# Mutations in a nanobody designed against NAD(P)H dehydrogenase (quinone)

The target was NAD(P)H dehydrogenase (quinone) from Sphingobacteriaceae: MEKKNILVINGHPDKESFNQLIADRYIDTAVSFGANVRSLMLGELDFDPNLKYGYRKRMELEPDLLMALDNILWSDHLVWVHPLWWWSYPAVMKGFIDRLFLPTIAFESREDGSYNKLFSGRTARIICTADTSEEDYIEQYKGSAFLQLKEGTLEFCGITPVYTTYLSPIYQVGKERLDHYLEIVSKTAEEDIHRLNMSK

The starting nanobody, numbered sequentially rather than by an antibody scheme, was: EVQLVESGGGLVQPGRSLTLSCAASGFTFTGSVMGWYRQAPGKQRELVAAIVGDLIYLIDSVRGRFTISRDNAKNSIYLQMNSLRPEDTALYYCARFESISNKSPGKIYWGQGTQVTVSS

Here is the predicted structure of the unmutated complex.
């Protein structure tokens, strides 16, 4: 049975955050079910998060961005862990996307107005932590971070399906609640590996 | 031990072509992320081209003129440089990028470089 390649991306800038514990639990569970796993802690990558010239001229891809691209191309399944900040994800994660998910790298325009999707053949899961309830996030704020990341970024570039997990609240909750979230993460990782093994 | 040995540099007239070669040893070559950097006198070293999986990355100033390729059987990468210009004059370095892992930050291994001089 061919092992599946999983890339776990922690979009929280602080490596001591609960988001890092989530990433670690997902990694440990995926390894225990036979996956090859690589990880990226975006707060530790050395890159300029500003797309300084927009599309007017191309910035150099720093070594850490080239290696992050290699990890994406290597993967069968990506896991994006991030907090919900201002109904979106952290600035470093947006900067990472702006600097790497570029034309000729992640997508390519065709003459007929369609796009070649250069990350196709991959699936993803978003694990979002928040204090706002999932019901309010979806109904009042239209799931805005998922619209940006799932639909506007990942699926646009060919990464599909994208599954979502929303964990709330996380601020000032007790250890039992946090342990419960980590058990949800473990179960979710097991489900993802099982699904990947079935779809070949 | 990682070793990268560049060759193929030289003095050429503008508009001519050169092919640079980089022979690699001391690591698993197939699937590795590799590329070419250059350093002109008085300037910082800059990325010129990279191979990442099936993707070829080139900077704007060389797109359409340079091509990077890989030969896994010879453990080598190549930089085909066409329509050379005086501003392409530089010391060209082969580079191998070590994978980012759970516990290892990325790092770059360099060759000693090969000089390309474009002058009439």
């Amino acid at each position: 049975m061919e092992k599946k390649n999983i890339l776990v991306i922690n979009g929280h800038p602080d490596k001591e955050s609960f988001n890092q514990l989530i990433a670690d639990r997902y990694i440990d569970t995926a390894v225990s079910f036979g996956a090859n796993v690589r990880s990226l802690m975006l707060g530790e990558l050395d890159f300029d998060p500003n797309l300084k010239y927009g599309y007017r001229k191309r910035m150099e891809l720093e070594p850490d961005l080239l290696m992050a691209l290699d990890n994406i191309l290597w993967s069968d399944h990506l896991v994006w862990v991030h907090p919900l900040w201002w109904w979106s994800y952290p600035a470093v994660m947006k900067g990472f996307i702006d600097r790497l998910f570029l034309p000729t790298i992640a997508f390519e325009s065709r003459e007929d107005g369609s796009y070649n999707k250069l990350f196709s053949g991959r699936t993803a899961r978003i694990i979002c932590t928040a204090d706002t309830s999932e019901e309010d996030y979806i109904e009042q704020y239209k799931g805005s971070a998922f619209l940006q990341l799932k639909e506007g970024t990942l699926e646009f570039c060919g990464i599909t399906p994208v599954y979502t997990t929303y964990l709330s609240p996380i601020y000032q909750v007790g250890k039992e609640r946090l342990d419960h979230y980590l058990e949800i993460v473990s179960k979710t990782a097991e489900e993802d590996i099982h699904r990947l093994n079935m779809s070949k | 031990e990682v070793q990268l040995v560049e060759s193929g540099g030289g003095l050429v007239q503008p508009g001519r072509s050169l092919t640079l070669s980089c022979a690699a040893s001391g690591f698993t070559f197939t699937g590795s992320v590799m590329g070419w950097y250059r350093q002109a006198p008085g300037k910082q070293r800059e990325l010129v081209a990279a191979i990442v999986g099936d993707l070829i990355y080139l900077i704007d100033s060389v797109r359409g003129r340079f091509t990077i390729s890989r030969d896994n059987a010879k453990n080598s990468i190549y930089l085909q440089m066409n329509s050379l210009r005086p501003e392409d004059t530089a010391l060209y370095y082969c580079a191998r990028f070590e994978s980012i892992s759970n516990k290892s930050p990325g790092k770059i291994y360099w060759g000693q470089g090969t000089q390309v001089t474009v002058s009439s």

All structures and binding outcomes described here were computed, and none was measured experimentally.

## V33L, L55F and F97V

The first candidate combined V33L in CDR1, L55F in CDR2 and F97V in CDR3, and its predicted affinity was far lower than that of the starting design. Originally, binder Val33 lay against target Met67 and Asp70, Leu55 against target Leu69 and Ile105, and Phe97 against target Pro63, Leu66 and Met67. The mutant could not be placed reliably, and no single mutation could be blamed. The starting sequence remained the working design.

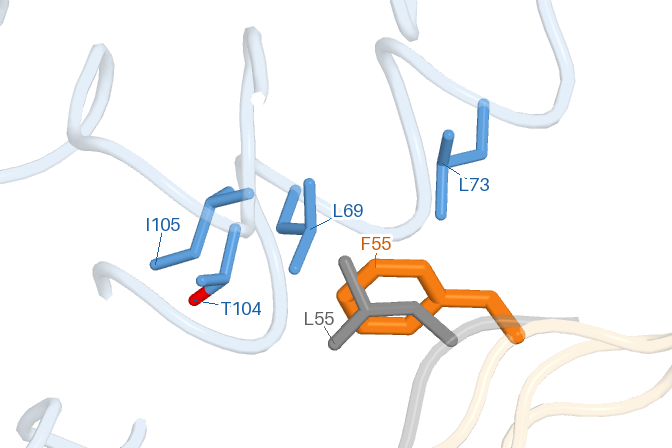
L55F near target Leu69, Leu73 and Ile105, with the old side chain in gray, the new one in orange and target residues in blue. These views use one predicted model apiece and draw its polar contacts as dashes; the description keeps to bonds found in a majority of the models.

## V33R

V33R was predicted to weaken binding severely. It replaced the compact CDR1 valine resting on target Met67 and Asp70 with a long, charged side chain. Arginine can pair with aspartate, but no dependable complex emerged, suggesting that the site lacked room for it.

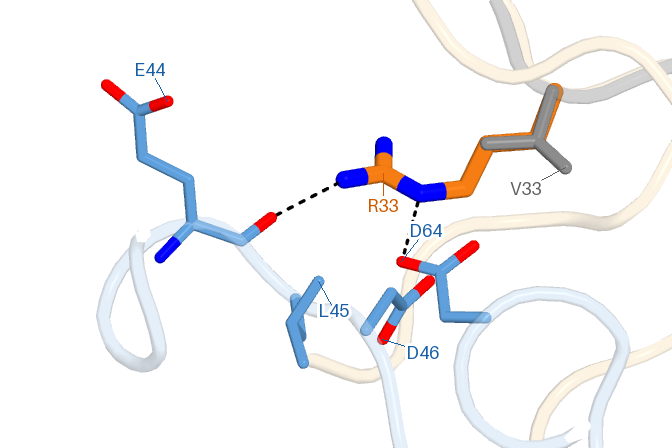
V33R with target Glu44, Leu45, Asp46 and Asp64, the old binder overlaid on the new pose.

## N102L

The CDR3 mutation N102L was far inferior to the working design by the score. Binder Asn102 had only grazed target Ser39, yet with leucine the nanobody's placement became uncertain. So slight a contact did not explain the loss.

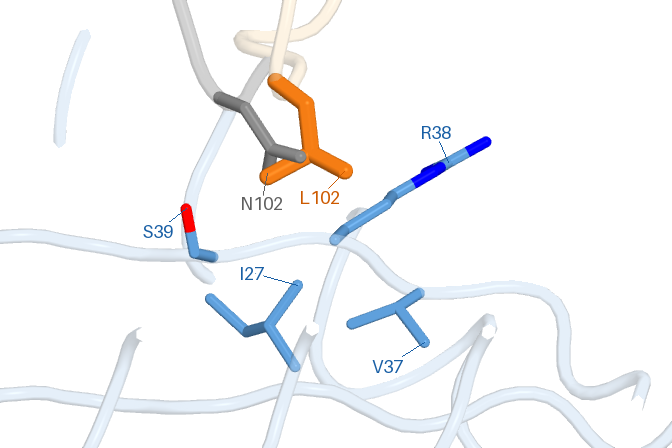
N102L with target Ile27, Val37, Arg38 and Ser39.

## A50V

With A50V in CDR2, the nanobody was much less likely to bind, by the model. The methyl group of binder Ala50 had sat against Leu66 on a target helix. Valine gave no reliable binding geometry, perhaps because its two extra carbons crowded a close fit.

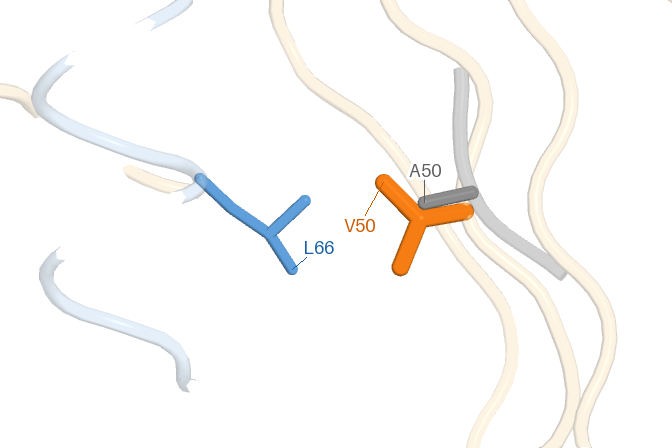
A50V with target Leu66.

## F97W

F97W was predicted to be very harmful. In CDR3, Phe97 had covered a nonpolar helical patch formed by target Pro63, Leu66 and Met67. Tryptophan preserved aromatic character but left the complex poorly defined, suggesting that ring size and shape mattered here.

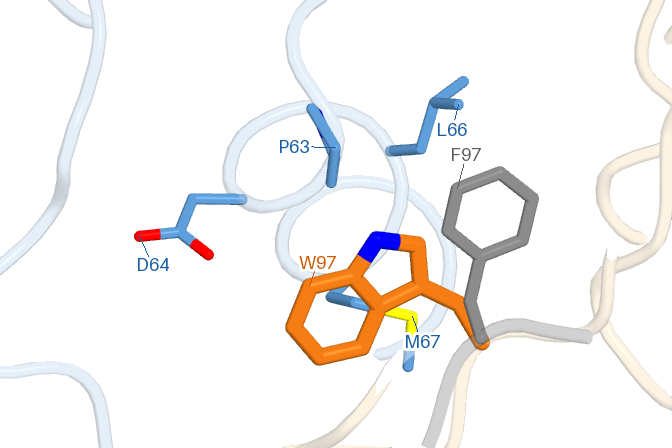
F97W with target Pro63, Asp64, Leu66 and Met67.

## A50I

Predicted affinity was far lower with A50I. No trustworthy arrangement replaced the contact between binder Ala50 and target Leu66. Isoleucine and valine both branch next to the backbone, so their shared outcome pointed to a space too tight for such side chains.

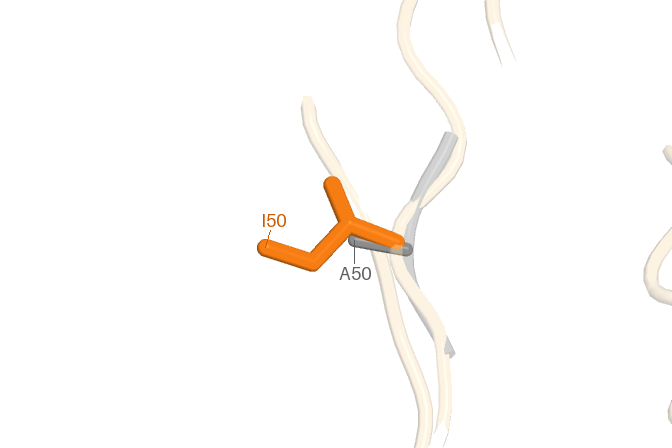
A50I, with the old binder overlaid on the new pose.

## I100M

I100M in CDR3 was predicted to be harmless but offered no clear gain, and it was not kept. Binder Ile100 had contacted target Leu40, Asp64 and Met67. The more flexible methionine retained Leu40 and Met67 and exchanged Asp64 for Leu45, while binder Val52 picked up target Leu73. These packing changes apparently balanced out.

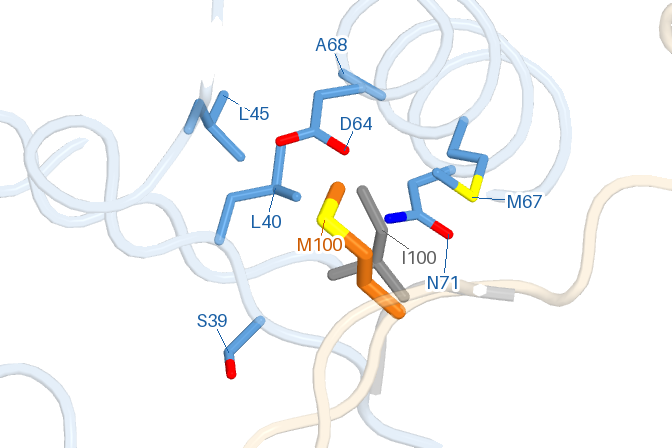
I100M among target residues including Leu40, Leu45, Asp64 and Met67.

## N102S

N102S left predicted affinity essentially unchanged, and the working design stayed as it was. Binder Ser102 brushed target Glu44 instead of Ser39, and binder Ile100 lost its contact with target Leu40. Given the leucine result, this loop position seemed to accept a small polar residue more readily than a larger hydrophobic one.

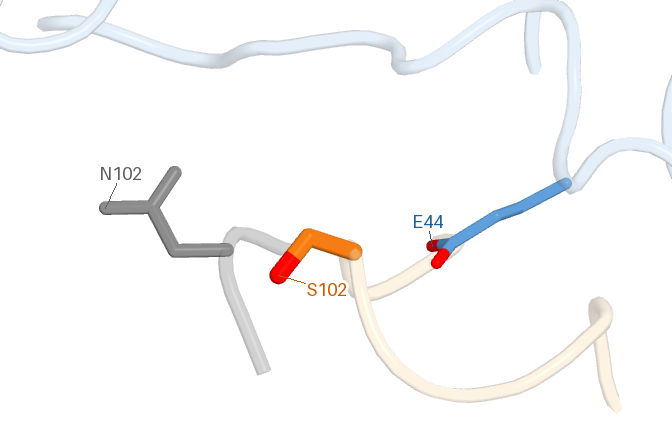
N102S with target Glu44, the old binder overlaid on the new pose.

## V52R

The candidate bearing V52R in CDR2 was far inferior by the score. Binder Val52 had nestled against target Leu69 and Asp70, whereas the arginine variant had no well-defined position. As at binder position 33, a nearby aspartate apparently could not compensate for replacing a compact side chain with a long cationic one.

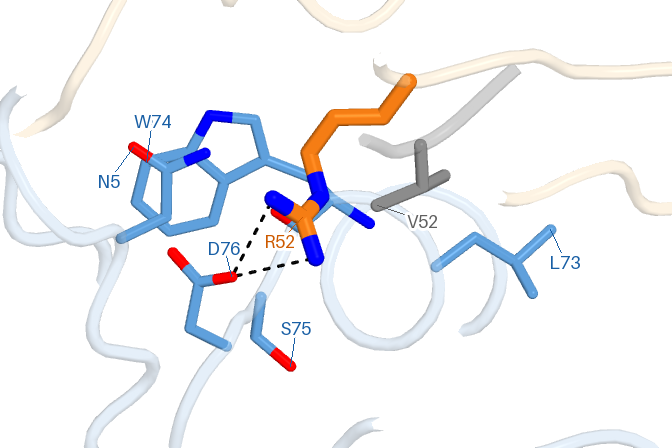
V52R with target Leu73, Trp74, Ser75 and Asp76, the old binder overlaid on the new pose.

## Y57L, F97W and S101D

Together, Y57L, F97W and S101D were predicted to weaken binding greatly. In CDR2, Tyr57 had lain against target Arg58 and Leu61 and hydrogen-bonded to the backbone of target Met59, while Ser101 in CDR3 only skimmed target Ser39. The new contacts could not be established. F97W had been enough for a large loss alone, so little could be inferred about the other two mutations.

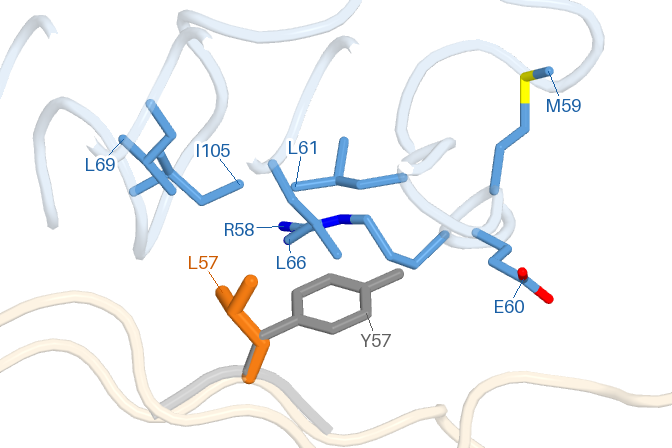
Y57L among target residues including Arg58, Met59, Leu61 and Ile105.

## Y57M, S99F and I108M

A candidate with Y57M, S99F and I108M was much less likely to bind, by the model. It removed the ring and hydroxyl of binder Tyr57, added bulk where Ser99 of CDR3 had lightly touched target Met67, and altered Ile108, a CDR3 partner of target Pro63. The resulting complex was uncertain, and the three effects could not be separated.

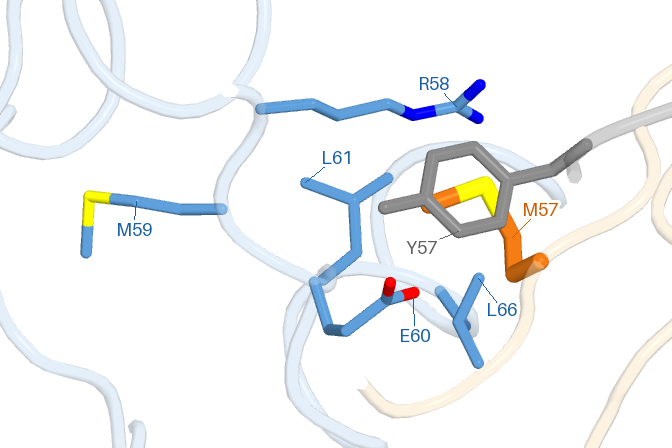
Y57M with target Arg58, Met59, Glu60, Leu61 and Leu66.

## V52H

V52H lowered predicted affinity sharply. The packing of binder Val52 on target Leu69 and Asp70 gave way to an unreliable placement. Histidine and arginine are both larger and more polar than valine, and either property could have accounted for their similar outcomes.

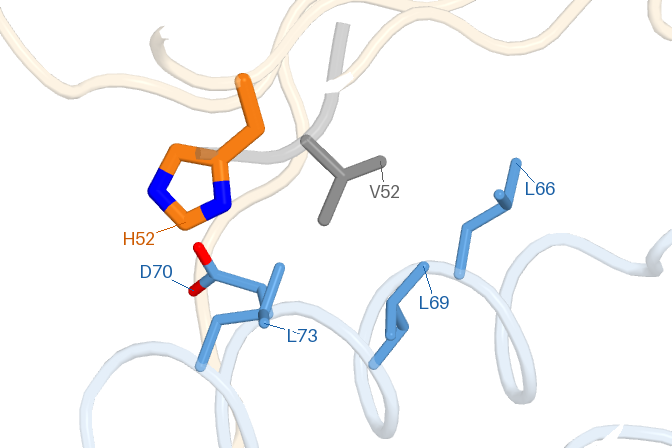
V52H with target Leu66, Leu69, Asp70 and Leu73.

## V52H, Y57N and S101G

The combination of V52H, Y57N and S101G was predicted to be strongly harmful. Asparagine removed the ring that had met target Arg58 and Leu61, and glycine may have loosened CDR3 near target Ser39. No credible complex was obtained, but V52H alone could have explained that.

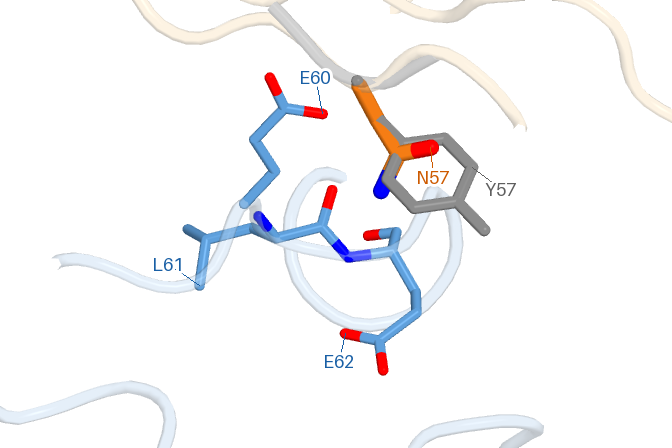
Y57N with target Glu60, Leu61 and Glu62, the old binder overlaid on the new pose.

## G106T

G106T in CDR3 was predicted to strengthen binding greatly, and this candidate became the working design. Binder Gly106 had scarcely reached target Asp64. Threonine hydrogen-bonded to that aspartate through both backbone and side chain, and also packed against target Pro63 and Met67. With a hydroxyl and a methyl group, it seemed well matched to a spot where a carboxylate bordered a nonpolar patch.

Elsewhere in the loop, binder Ser104 gained a hydrogen bond to target Asp64, while binder Ile100 lost its packing on target Leu40, Asp64 and Met67. The new interactions apparently outweighed that loss.

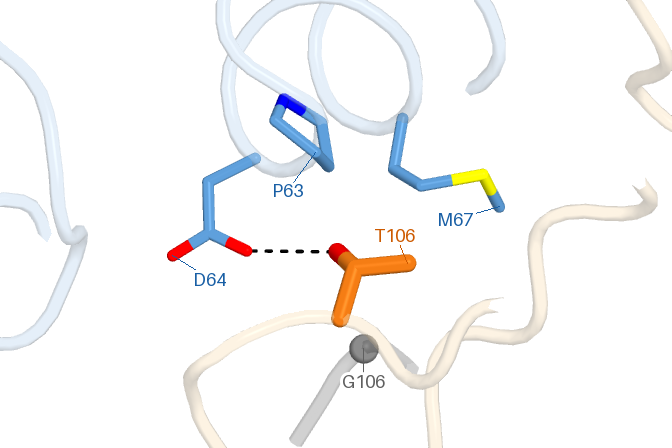
G106T with target Pro63, Asp64 and Met67.

## G53D

Added to the design carrying Thr106, G53D was far inferior by the score and was discarded. Gly53 in CDR2 had made only marginal contact with target Asp70, and the mutant could not be positioned with confidence. Repulsion between the two carboxylates was a plausible cause, as was the loss of glycine's backbone freedom.

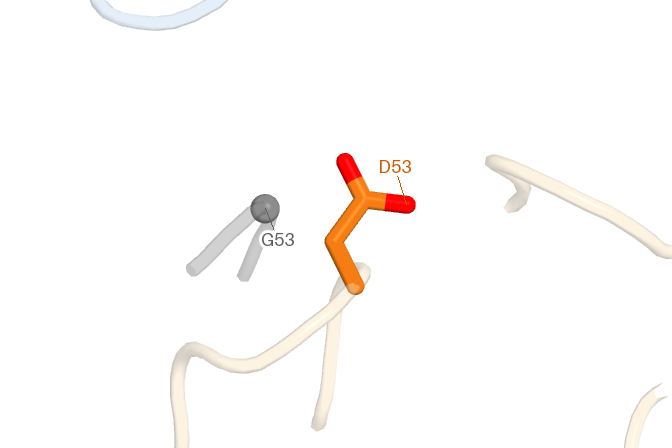
Close-up of G53D in the binder.

## P105K

P105K in CDR3 was predicted to be helpful and joined G106T in the working design. Whereas binder Pro105 had just grazed target Asp64, lysine hydrogen-bonded to the backbone of target Glu44. Binder Ser104 traded its bond to target Asp64 for one to the backbone of target Met41, and binder Asn102 lost a hydrogen bond to target Ser39. Removing the rigid proline may have let the loop settle differently, and a positive charge probably suited this acidic neighborhood.

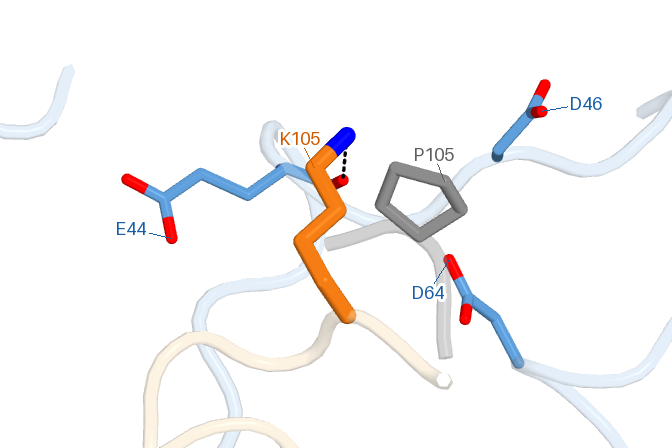
P105K with target Glu44, Asp46 and Asp64.

## S99I, S104L and K105N

With S99I, S104L and K105N, predicted affinity was far lower than in the working design, and none of the three was kept. Binder Ile99 packed on target Met67, which serine had hardly reached. Leu104 met target Leu40, giving up serine's bond to the Met41 backbone and its contact with target Leu45. Binder Asn105 bonded to target Asp64 instead of the Glu44 backbone. Losing both bonds to the target's main chain may have cost more than the new contacts repaid, although no mutation was tested alone.

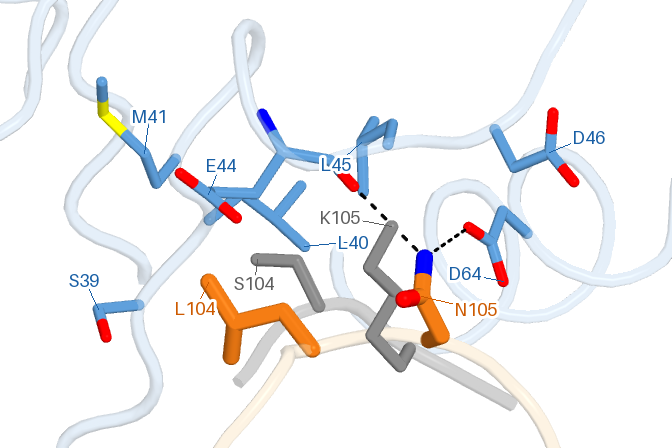
S104L and K105N among target residues including Leu40, Met41, Glu44, Leu45 and Asp64.

## L55I, Y57I and K103R

The candidate combining L55I, Y57I and K103R was superior by the score, and all three mutations were carried forward. In CDR2, Ile55 kept the contact with target Leu69 and exchanged target Ile105 for Leu73. Binder Ile57 retained target Leu61 and took over target Ile105, giving up tyrosine's packing on Arg58 and its bond to the Met59 backbone. In CDR3, Lys103 had brushed target Glu44, whereas Arg103 had no consistent partner. The two isoleucines may have covered the aliphatic patch more fully, but the gain could not be assigned to any one mutation.

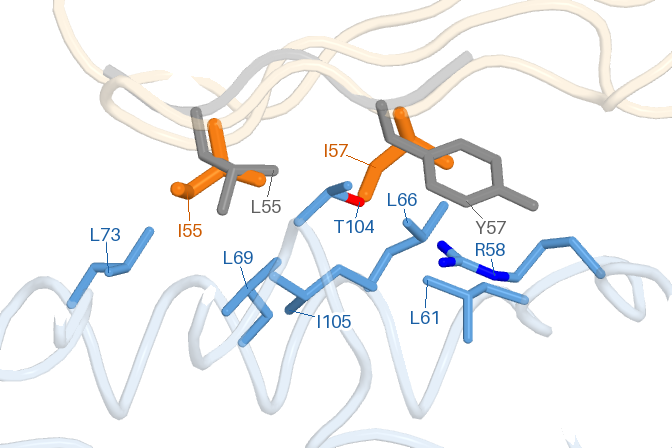
Y57I and L55I among target residues including Arg58, Leu61, Leu69, Leu73 and Ile105.

## The resulting design

The best design overall carried L55I, Y57I, K103R, P105K and G106T. Its predicted affinity was far higher than that of the starting nanobody, and its interface was modelled with confidence.

Its sequence was: EVQLVESGGGLVQPGRSLTLSCAASGFTFTGSVMGWYRQAPGKQRELVAAIVGDIIILIDSVRGRFTISRDNAKNSIYLQMNSLRPEDTALYYCARFESISNRSKTKIYWGQGTQVTVSS

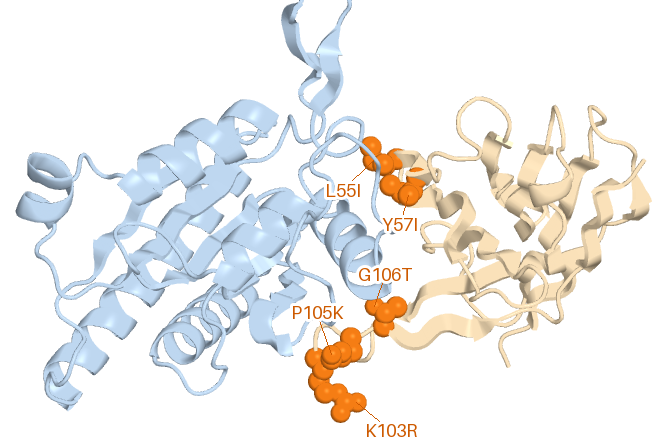
The whole final complex, with the target in pale blue, the binder in pale orange and side chains that differ from the start as orange spheres.

## What the predictions favored

The predictions favored closely fitted nonpolar side chains along the target helix from Pro63 to Leu73. Binder Val33, Ala50, Val52, Phe97 and Ile108 supplied this packing, and Ile55 and Ile57 together extended it over target Leu61, Leu69, Leu73 and Ile105. In the binder framework, Leu47 and Asp60 hydrogen-bonded to target Glu60 and Arg58, respectively, and binder Arg63 lay near the like charge of target Arg58. These framework positions were never varied.

In CDR3, the favored residues were hydrogen-bond donors. Threonine at 106, bonded to target Asp64 and packed on Pro63 and Met67, gave the largest predicted gain, while binder Ser104 and Lys105 engaged the target backbone at Met41 and Glu44. Methionine at 100 and serine at 102 were tolerated in the starting design.

The changes to avoid, by these predictions, mostly added bulk or charge to the binder where it met the helix: arginine at 33, valine or isoleucine at 50, arginine or histidine at 52, aspartate at 53 and tryptophan at 97. Leucine at 102 was also disfavored, as was the combination that gave up the bonds from Ser104 and Lys105 to the target backbone.